An antibody Fv against a DUF4298 protein from Oligella

The starting design is a VH and VL pair lying along a helical stretch of a DUF4298 domain-containing protein from Oligella, with VL also reaching a nearby loop. The sequence used may be just one domain of that protein. All structures and binding effects here are computed estimates, which only experiments could confirm.

Target: MEQQFKHIKQMEHILNQMNELMETLRTTHAQWAEVQADYDALVSYYGSAQWHADNEAYDRGELPKDLPCGVLSEDAVFNLIAEQQAVAVEFVKLGAEILSK

Starting design: VH: EVQLQESGPSLVKPSQTLSLTCSVTGDSITSAVWSWIRKFPGNKLEYMGYITYSGSTLYHPSLKSRISITRDTSKNQYYLQLNSVTTEDTATYYCARSPLRYWGQGTSVTVSS VL: DIVLTQSPATLSVTPGDSVSLSCRASQSVSDHLHWYQQKSHESPRLLIKYVSTLESGIPSRFSGSGSGTDFTLSINSVETEDFGMYFCQQFQSLRLTFGGGTKLEIK

Backbone model:
């Protein structure tokens, strides 16, 4: 009896996994969209006059000893920009595949 | 302290696949974005694409169907694969850490029968 | 892609001359522009970062200026070791592009 209906349990499990994934993606997408203004501010800061002035202050030893300043590195913000672009391209590719079927 | 070194064949026949290795020392490839650039005869430089610290890639659209950039974090190496090469792919190939302060020495590749 | 146009293509000078090399972008690249020197059989060497900041170890006779779309590399009193190729490169776009280069050669 239970063996002839094992496929229903298997399909129900897949349905539940897909529903959980869709909820996670919707939540993450909303967070990603919401942070874009802060991201734009970070990109504008990188390589700006203020960013250069802050690097000069770092070089003169003027920053507080315990201030995290990884944002002043020459490549940390660039690396983030590259990562966001590459991830966005992968989502476009997956979206196109799903919609074309 | 960061050093990059290209290795691979110097001669590849048309229609074959060009495969190059970049060996990185002095830093982890999971800490930055790593690129491939090539210089054609006549001194034109072309940015081919990159692999990010998380392993995501982006390729120049003109190469999109032929290029693959991959990595092996346990060996601290990343790779270029360029399929279906022609004589127009003859160039010096460089690996580099973006935004392009650290470059390898370059490796000359000739595509010829 | 952002097109970088360098001029002149070739610049013939005598050591001791002062020169300026031009790089013009098809759209604004803000301050995200580097200058490289490449001598025969060598990899590119970073000279100027972020338009005007001298890379460590580069002689003070090199300087950079400009913003947005128009950029200049200047060499005050060219020395024999300065002959070679010069490239500008933008990183405002993740599709990094290079200028076509200026060859600095002895007259």
């Amino acid at each position: 009896m239970e063996q002839q209906f094992k496929h229903i349990k298997q399909m129900e499990h897949i349905l539940n996994q897909m529903n959980e994934l869709m909820e996670t993606l919707r939540t993450t997408h909303a967070q990603w969209a919401e942070v874009q203004a802060d991201y734009d501010a970070l990109v504008s800061y990188y390589g700006s006059a203020q960013w250069h002035a802050d690097n000069e202050a770092y070089d003169r030893g003027e920053l507080p000893k315990d201030l995290p300043c990884g944002v002043l590195s020459e490549d940390a913000v660039f690396n983030l920009i590259a990562e966001q672009q590459a991830v966005a391209v992968e989502f476009v590719k997956l979206g196109a595949e799903i919609l074309s079927k | 302290e960061v050093q990059l070194q290209e290795s691979g064949p110097s001669l590849v026949k048309p229609s074959q696949t060009l495969s190059l290795t970049c060996s990185v020392t002095g830093d982890s490839i999971t800490s930055a974005v790593w690129s491939w650039i090539r210089k054609f005869p006549g001194n034109k430089l072309e940015y081919m694409g990159y692999i990010t610290y998380s392993g995501s890639t982006l390729y120049h659209p003109s190469l999109k169907s032929r290029i693959s950039i991959t990595r092996d974090t346990s060996k601290n190496q990343y790779y270029l694969q360029l399929n279906s090469v022609t004589t127009e792919d003859t160039a010096t190939y460089y690996c580099a850490r973006s935004p392009l302060r650290y470059w390898g020495q370059g490796t000359s590749v000739t595509v010829s029968s | 892609d952002i097109v970088l146009t360098q001029s002149p293509a070739t610049l013939s000078v005598t050591p001791g001359d002062s020169v300026s090399l031009s790089c013009r972008a098809s759209q604004s690249v803000s301050d995200h522009l580097h200058w490289y020197q490449q001598k025969s059989h060598e990899s590119p060497r970073l000279l100027i970062k972020y338009v005007s900041t001298l890379e460590s170890g580069i002689p003070s006779r090199f300087s950079g200026s400009g913003s947005g779309t128009d950029f200049t590399l200047s060499i005050n009193s060219v020395e024999t070791e300065d002959f070679g190729m010069y490239f500008c490169q933008q990183f405002q776009s993740l599709r990094l592009t290079f200028g076509g280069g200026t060859k600095l050669e002895i007259k």

Numbering runs sequentially along each chain, and binder residues carry a VH or VL label. Target F78 sits in the middle, surrounded by VH S98, VH P99, VL F91, VL L94 and VL L96. On one side, VH R97 and VH R101 form salt bridges with target D75 and E74. On the other, CDR-H2 covers target N79, A82, E83 and Q85. VL H32 and VL Y50 meet the target around Y46.

Round 1 is VH R101→H, and the prediction is about level. The CDR-H3 arginine pairs with target E74, while the shorter, mostly neutral histidine holds no steady contact. VL K49 picks up a salt bridge to E74, which may compensate. The starting design stays in place.

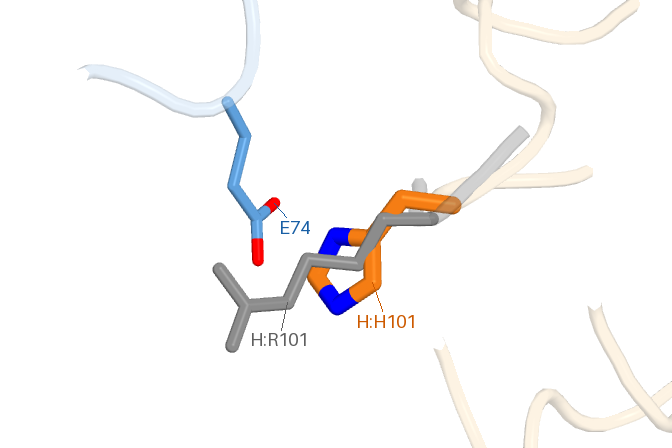
VH R101→H near target E74, with the old side chain in gray, the new one in orange and target residues in blue. Here and below, any dashes link polar atoms that lie close in one sampled model; the description keeps to bonds found in a majority of the models.

Round 2, VH Y53→F + VL Y50→K, gives a predicted loss. VH Y53 rests against target N79 and E83. VL Y50, in CDR-L2, touches target G47, W51 and H52 and hydrogen bonds to Y46 and the E74 backbone. Lysine seems a poor substitute for that broad ring, but the variant has no reliable modelled pose and either change could be responsible. Neither is kept.

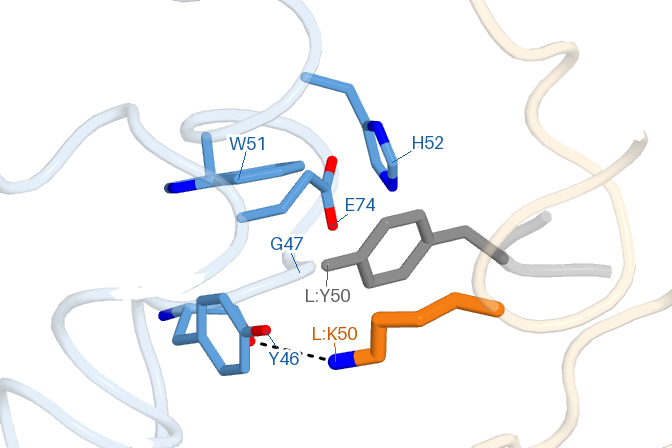
VL Y50→K with target Y46, G47, W51, H52 and E74.

With VL F91→I in round 3, the prediction hardly moves. The CDR-L3 phenylalanine packs against target F78, whereas isoleucine only grazes F78 and Y46. The ring appears dispensable, perhaps because several other residues also cover F78. Phenylalanine stays.

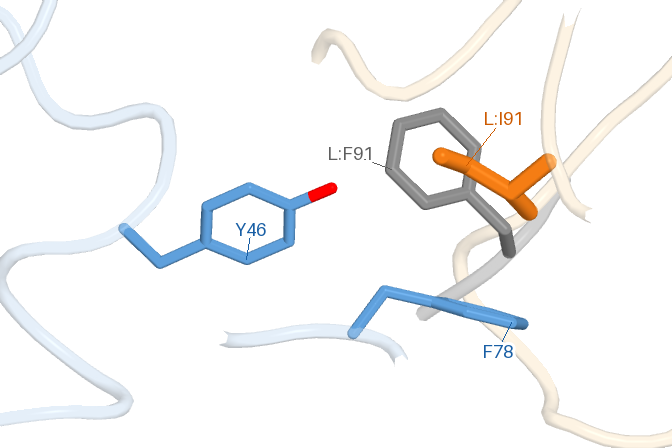
VL F91→I beside target Y46 and F78.

In round 4, VH Y53→L comes out ahead in the prediction. Leucine keeps the packing on target N79 and E83, and the backbones of VH L53 and VH S54 now hydrogen bond to E83. VH V33 reaches target F78 and VL F91 reaches Y46, although VH Y50 loses its bond to the A82 backbone and VH T52 its packing on E83. A smaller side chain may let CDR-H2 settle differently against the helix. This becomes the best design so far.

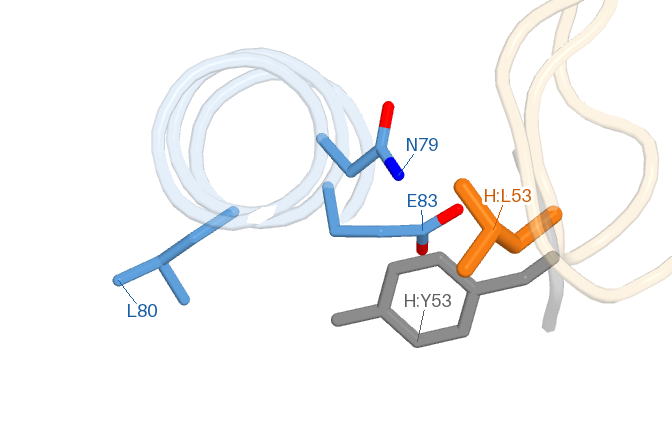
VH Y53→L with target N79, L80 and E83.

Round 5 tries VH L53→F, a predicted loss. Leucine's contacts with target N79 and E83 give way to a pose too uncertain to interpret. With leucine ahead of both tyrosine and phenylalanine, a compact, branched shape seems to matter more here than hydrophobic bulk. This change alone could also account for round 2. Leucine is retained.

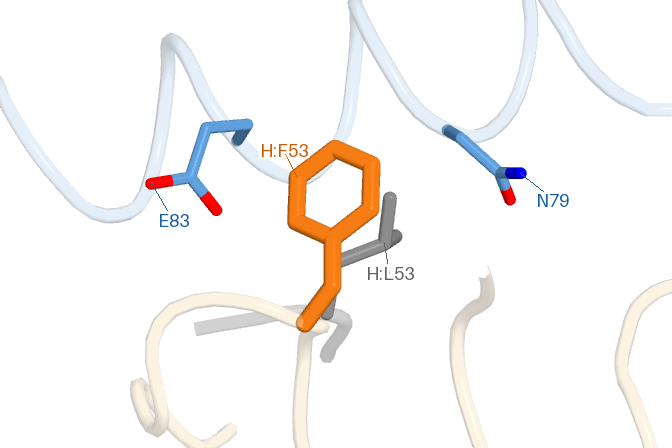
VH L53→F next to target N79 and E83.

For VH V33→A + VL K49→W in round 6, the predicted loss is large. In the best design so far, the CDR-H1 valine packs on target F78 and N79, and the framework lysine pairs with E74. The changes trim a central hydrophobic contact and replace a charge with a bulky ring. No dependable pose emerges, the two effects cannot be separated, and both changes are dropped.

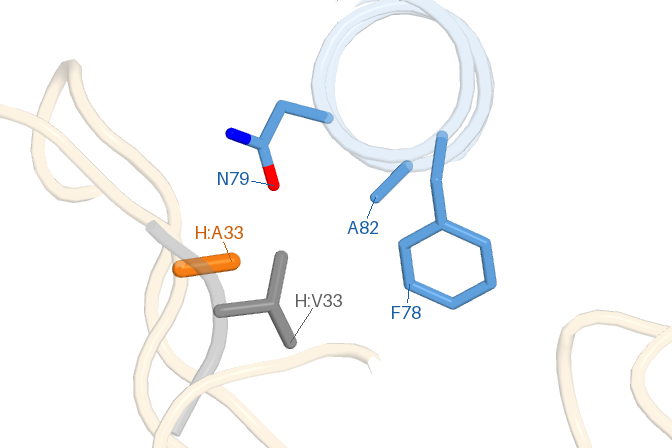
VH V33→A with target F78, N79 and A82.

Round 7 brings VH A32→P, which comes out behind in the prediction. Alanine only brushes target D75 and N79, so there is little direct contact to lose. Proline removes a backbone NH and restricts the loop, possibly disturbing the neighboring VH V33, but the model offers no trustworthy pose to check that against. Alanine remains.

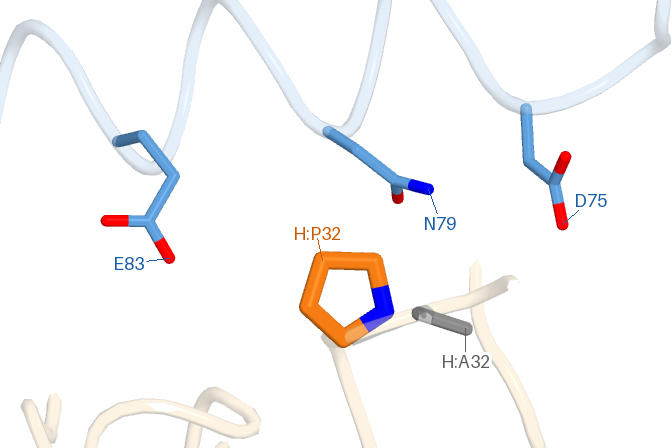
VH A32→P near target D75, N79 and E83.

VH T52→R, in round 8, yields a predicted loss. The CDR-H2 threonine sits against target A82 and hydrogen bonds to E83. Arginine might look like a natural partner for that glutamate, yet the complex cannot be placed with confidence. The likely trouble is a long side chain in a spot so close to the helix. The change is discarded.

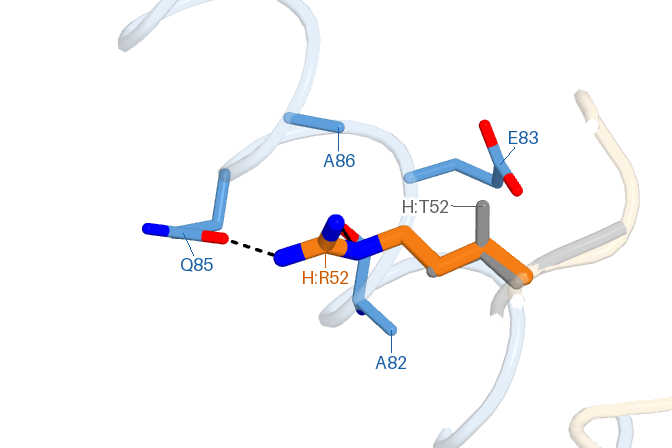
VH T52→R with target A82, E83, Q85 and A86.

Round 9 makes VL L94→M and produces a large predicted gain. Both side chains touch the same target residues from CDR-L3: F78, I81, A82 and Q85. Nearby, VH V33 gains packing on A82, VH Y50 recovers its bond to the A82 backbone, and VH T52 packs on E83 again. Meanwhile VH L53 lets go of E83, and both backbone bonds from round 4 disappear. Flexible, unbranched methionine may fit the helix surface better, though the contacts alone do not explain so big an effect. This is now the best design so far.

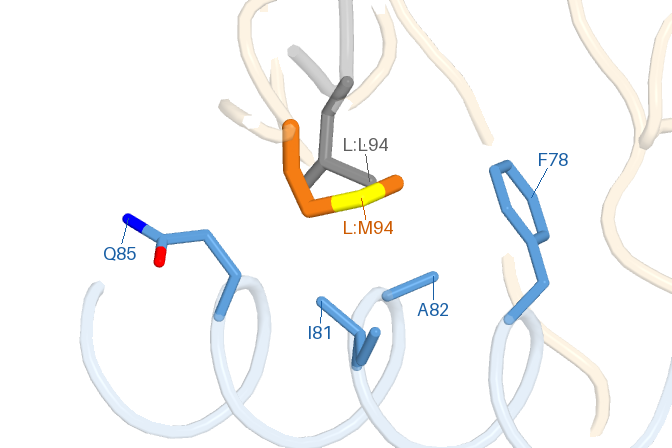
VL L94→M against target F78, I81, A82 and Q85.

Round 10 is VL D31→S, with no real predicted difference. The CDR-L1 aspartate skims target G47, S48 and A49, and serine makes a hydrogen bond to the G47 backbone. A bond at this edge may be worth little more than the one to water it replaces. It is not carried forward.

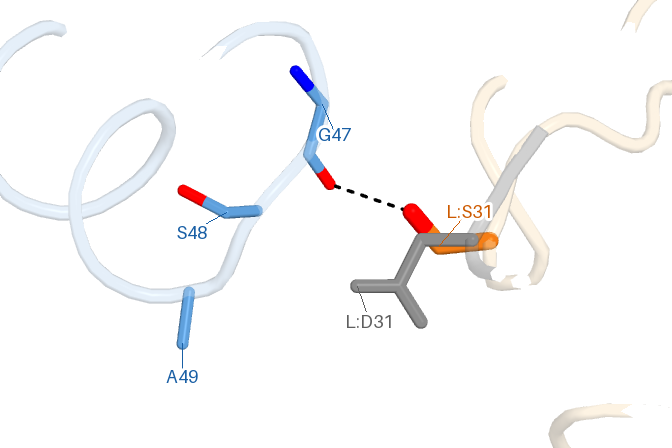
VL D31→S beside target G47, S48 and A49.

In round 11, VH R101→K also comes out even in the prediction. Lysine keeps the positive charge but fails to hold arginine's salt bridge with target E74. Together with the histidine result, this suggests that the bridge contributes little, perhaps because VL K49 can serve the same glutamate. Arginine stays.

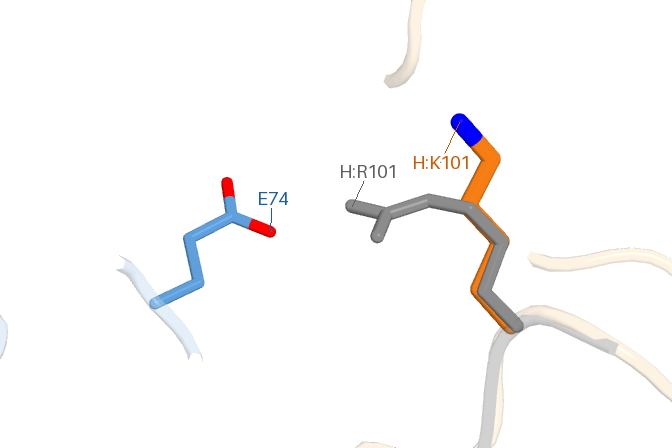
VH R101→K near target E74.

Round 12 tests VL D31→L, and the prediction is essentially unchanged. Leucine packs on target S48, where aspartate makes only glancing contact with the loop. Acidic, small polar and hydrophobic side chains all fare alike, so the position looks permissive. Aspartate is kept.

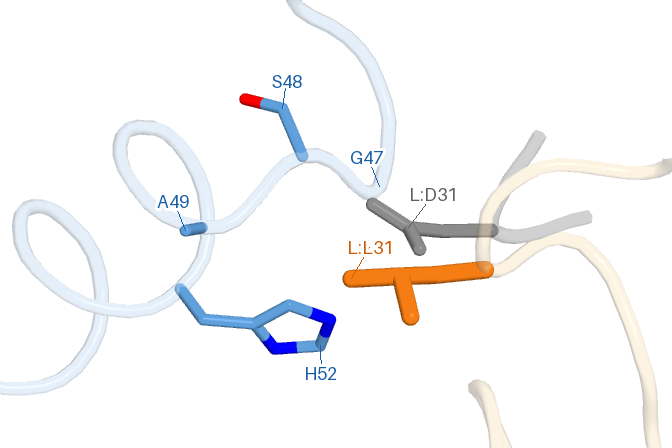
VL D31→L with target G47, S48, A49 and H52.

VH Y50→N comes out behind in the prediction in round 13. This CDR-H2 tyrosine packs on target A82 and hydrogen bonds to its backbone, while asparagine makes no lasting contact. VH S56 also loses a bond to target E83, and VL K49 its packing on E74. Asparagine is probably too short and polar to cover this spot, and it is not adopted.

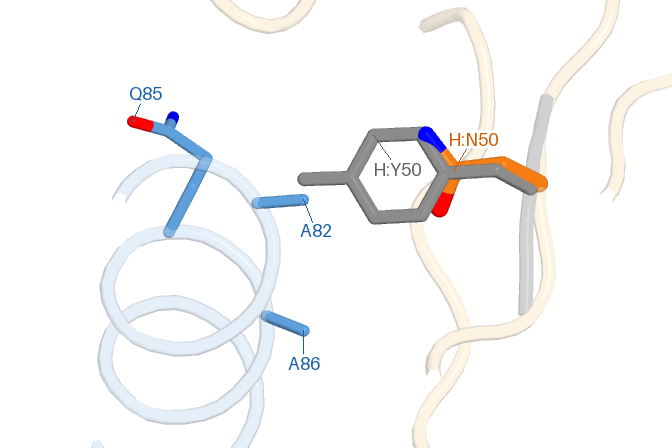
VH Y50→N with target A82, Q85 and A86.

Round 14 combines VH S56→L + VL H32→K for a predicted gain. In CDR-H2, serine's hydrogen bond to target E83 is traded for leucine packing on A86, V87 and E90, further along the helix, while VH L58 comes off A86. In CDR-L1, lysine keeps histidine's packing and backbone bond at target Y46 and adds a bond to the V43 backbone. VL D31 also gains a bond to the backbone of target S48. Covering more nonpolar surface and reaching another backbone carbonyl could both help, but neither change is tested alone. The pair goes into the best design so far.

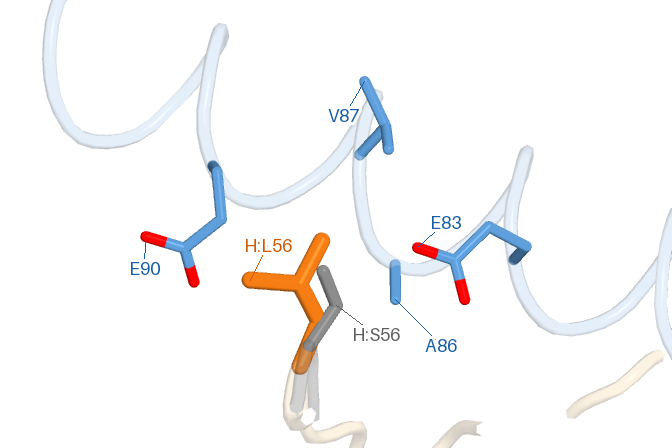
VH S56→L with target E83, A86, V87 and E90.

Round 15, VH Y50→N + VH T52→S, ends in a predicted loss. Asparagine again gives up tyrosine's hold on target A82. Serine preserves the hydrogen bond to E83 but, lacking threonine's methyl group, loses the packing on A82 and E83. VH L58 gains contact with target A86 and V89, apparently not enough to compensate. Since asparagine already loses by itself, the cost of serine is unclear. Neither is kept.

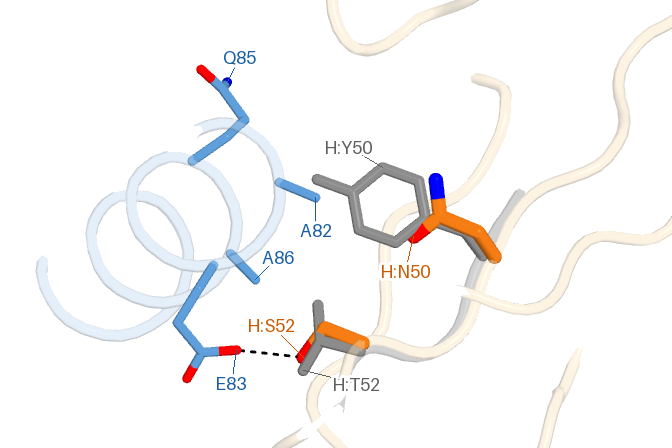
VH Y50→N + VH T52→S with target A82, E83, Q85 and A86.

In round 16, VH Y50→M + VL M94→G is roughly a tie in the prediction. VH M50 only grazes target F78 and A82, VL G94 barely reaches I81 and Q85, and VH V33 loses A82. VH L58 gains target A86 and VL L96 gains F78, but the contacts do not really explain why removing so much costs so little. At least in this combination, neither VH Y50 nor VL M94 is indispensable. The best design so far stands.

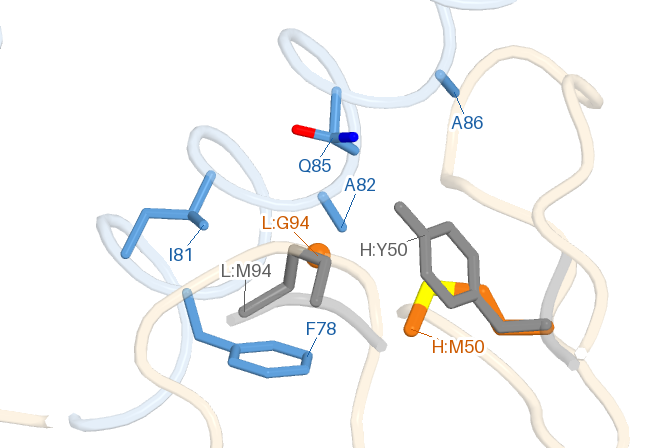
VH Y50→M + VL M94→G with target F78, I81, A82, Q85 and A86.

The best design overall is the one from round 14, carrying VH Y53→L + VH S56→L + VL H32→K + VL L94→M. It comes out far ahead of the start in the prediction, with a confidently modelled interface.

Final design: VH: EVQLQESGPSLVKPSQTLSLTCSVTGDSITSAVWSWIRKFPGNKLEYMGYITLSGLTLYHPSLKSRISITRDTSKNQYYLQLNSVTTEDTATYYCARSPLRYWGQGTSVTVSS VL: DIVLTQSPATLSVTPGDSVSLSCRASQSVSDKLHWYQQKSHESPRLLIKYVSTLESGIPSRFSGSGSGTDFTLSINSVETEDFGMYFCQQFQSMRLTFGGGTKLEIK

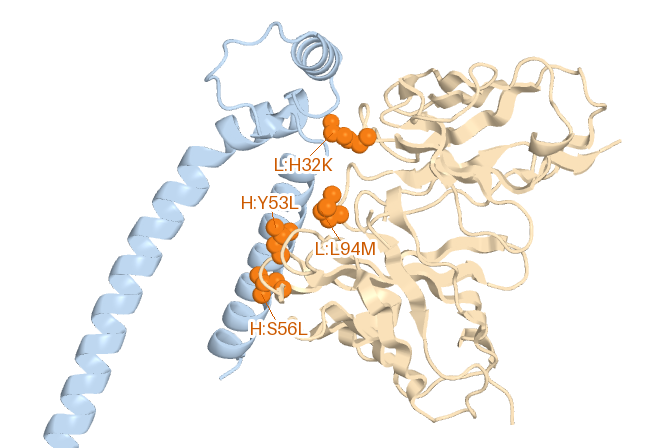
The whole final complex, with the target in pale blue, the binder in pale orange and side chains that differ from the start as orange spheres.

For this target, the predictions favor well-fitted nonpolar coverage of the helix from F78 through A82. Methionine at VL 94 is the strongest single change, though its value may depend on its neighbors. Leucine is preferred at VH 53, beside target N79. Valine at VH 33 and tyrosine at VH 50 cover A82, while VH T52 and VH S54 supply short hydrogen bond donors to E83. Toward the edges, leucine at VH 56 over target A86 and V87 and lysine at VL 32 near the V43 and Y46 backbone are favored as a pair. VL Y50 spans the region around target Y46, while VH R97 and VL K49 answer the acidic D75 and E74, though their individual contributions are untested.

The predictions leave some freedom at VL 31, VL 91 and VH 101. They argue against phenylalanine at VH 53, arginine at VH 52, proline at VH 32, asparagine at VH 50, and especially the pairing of alanine at VH 33 with tryptophan at VL 49.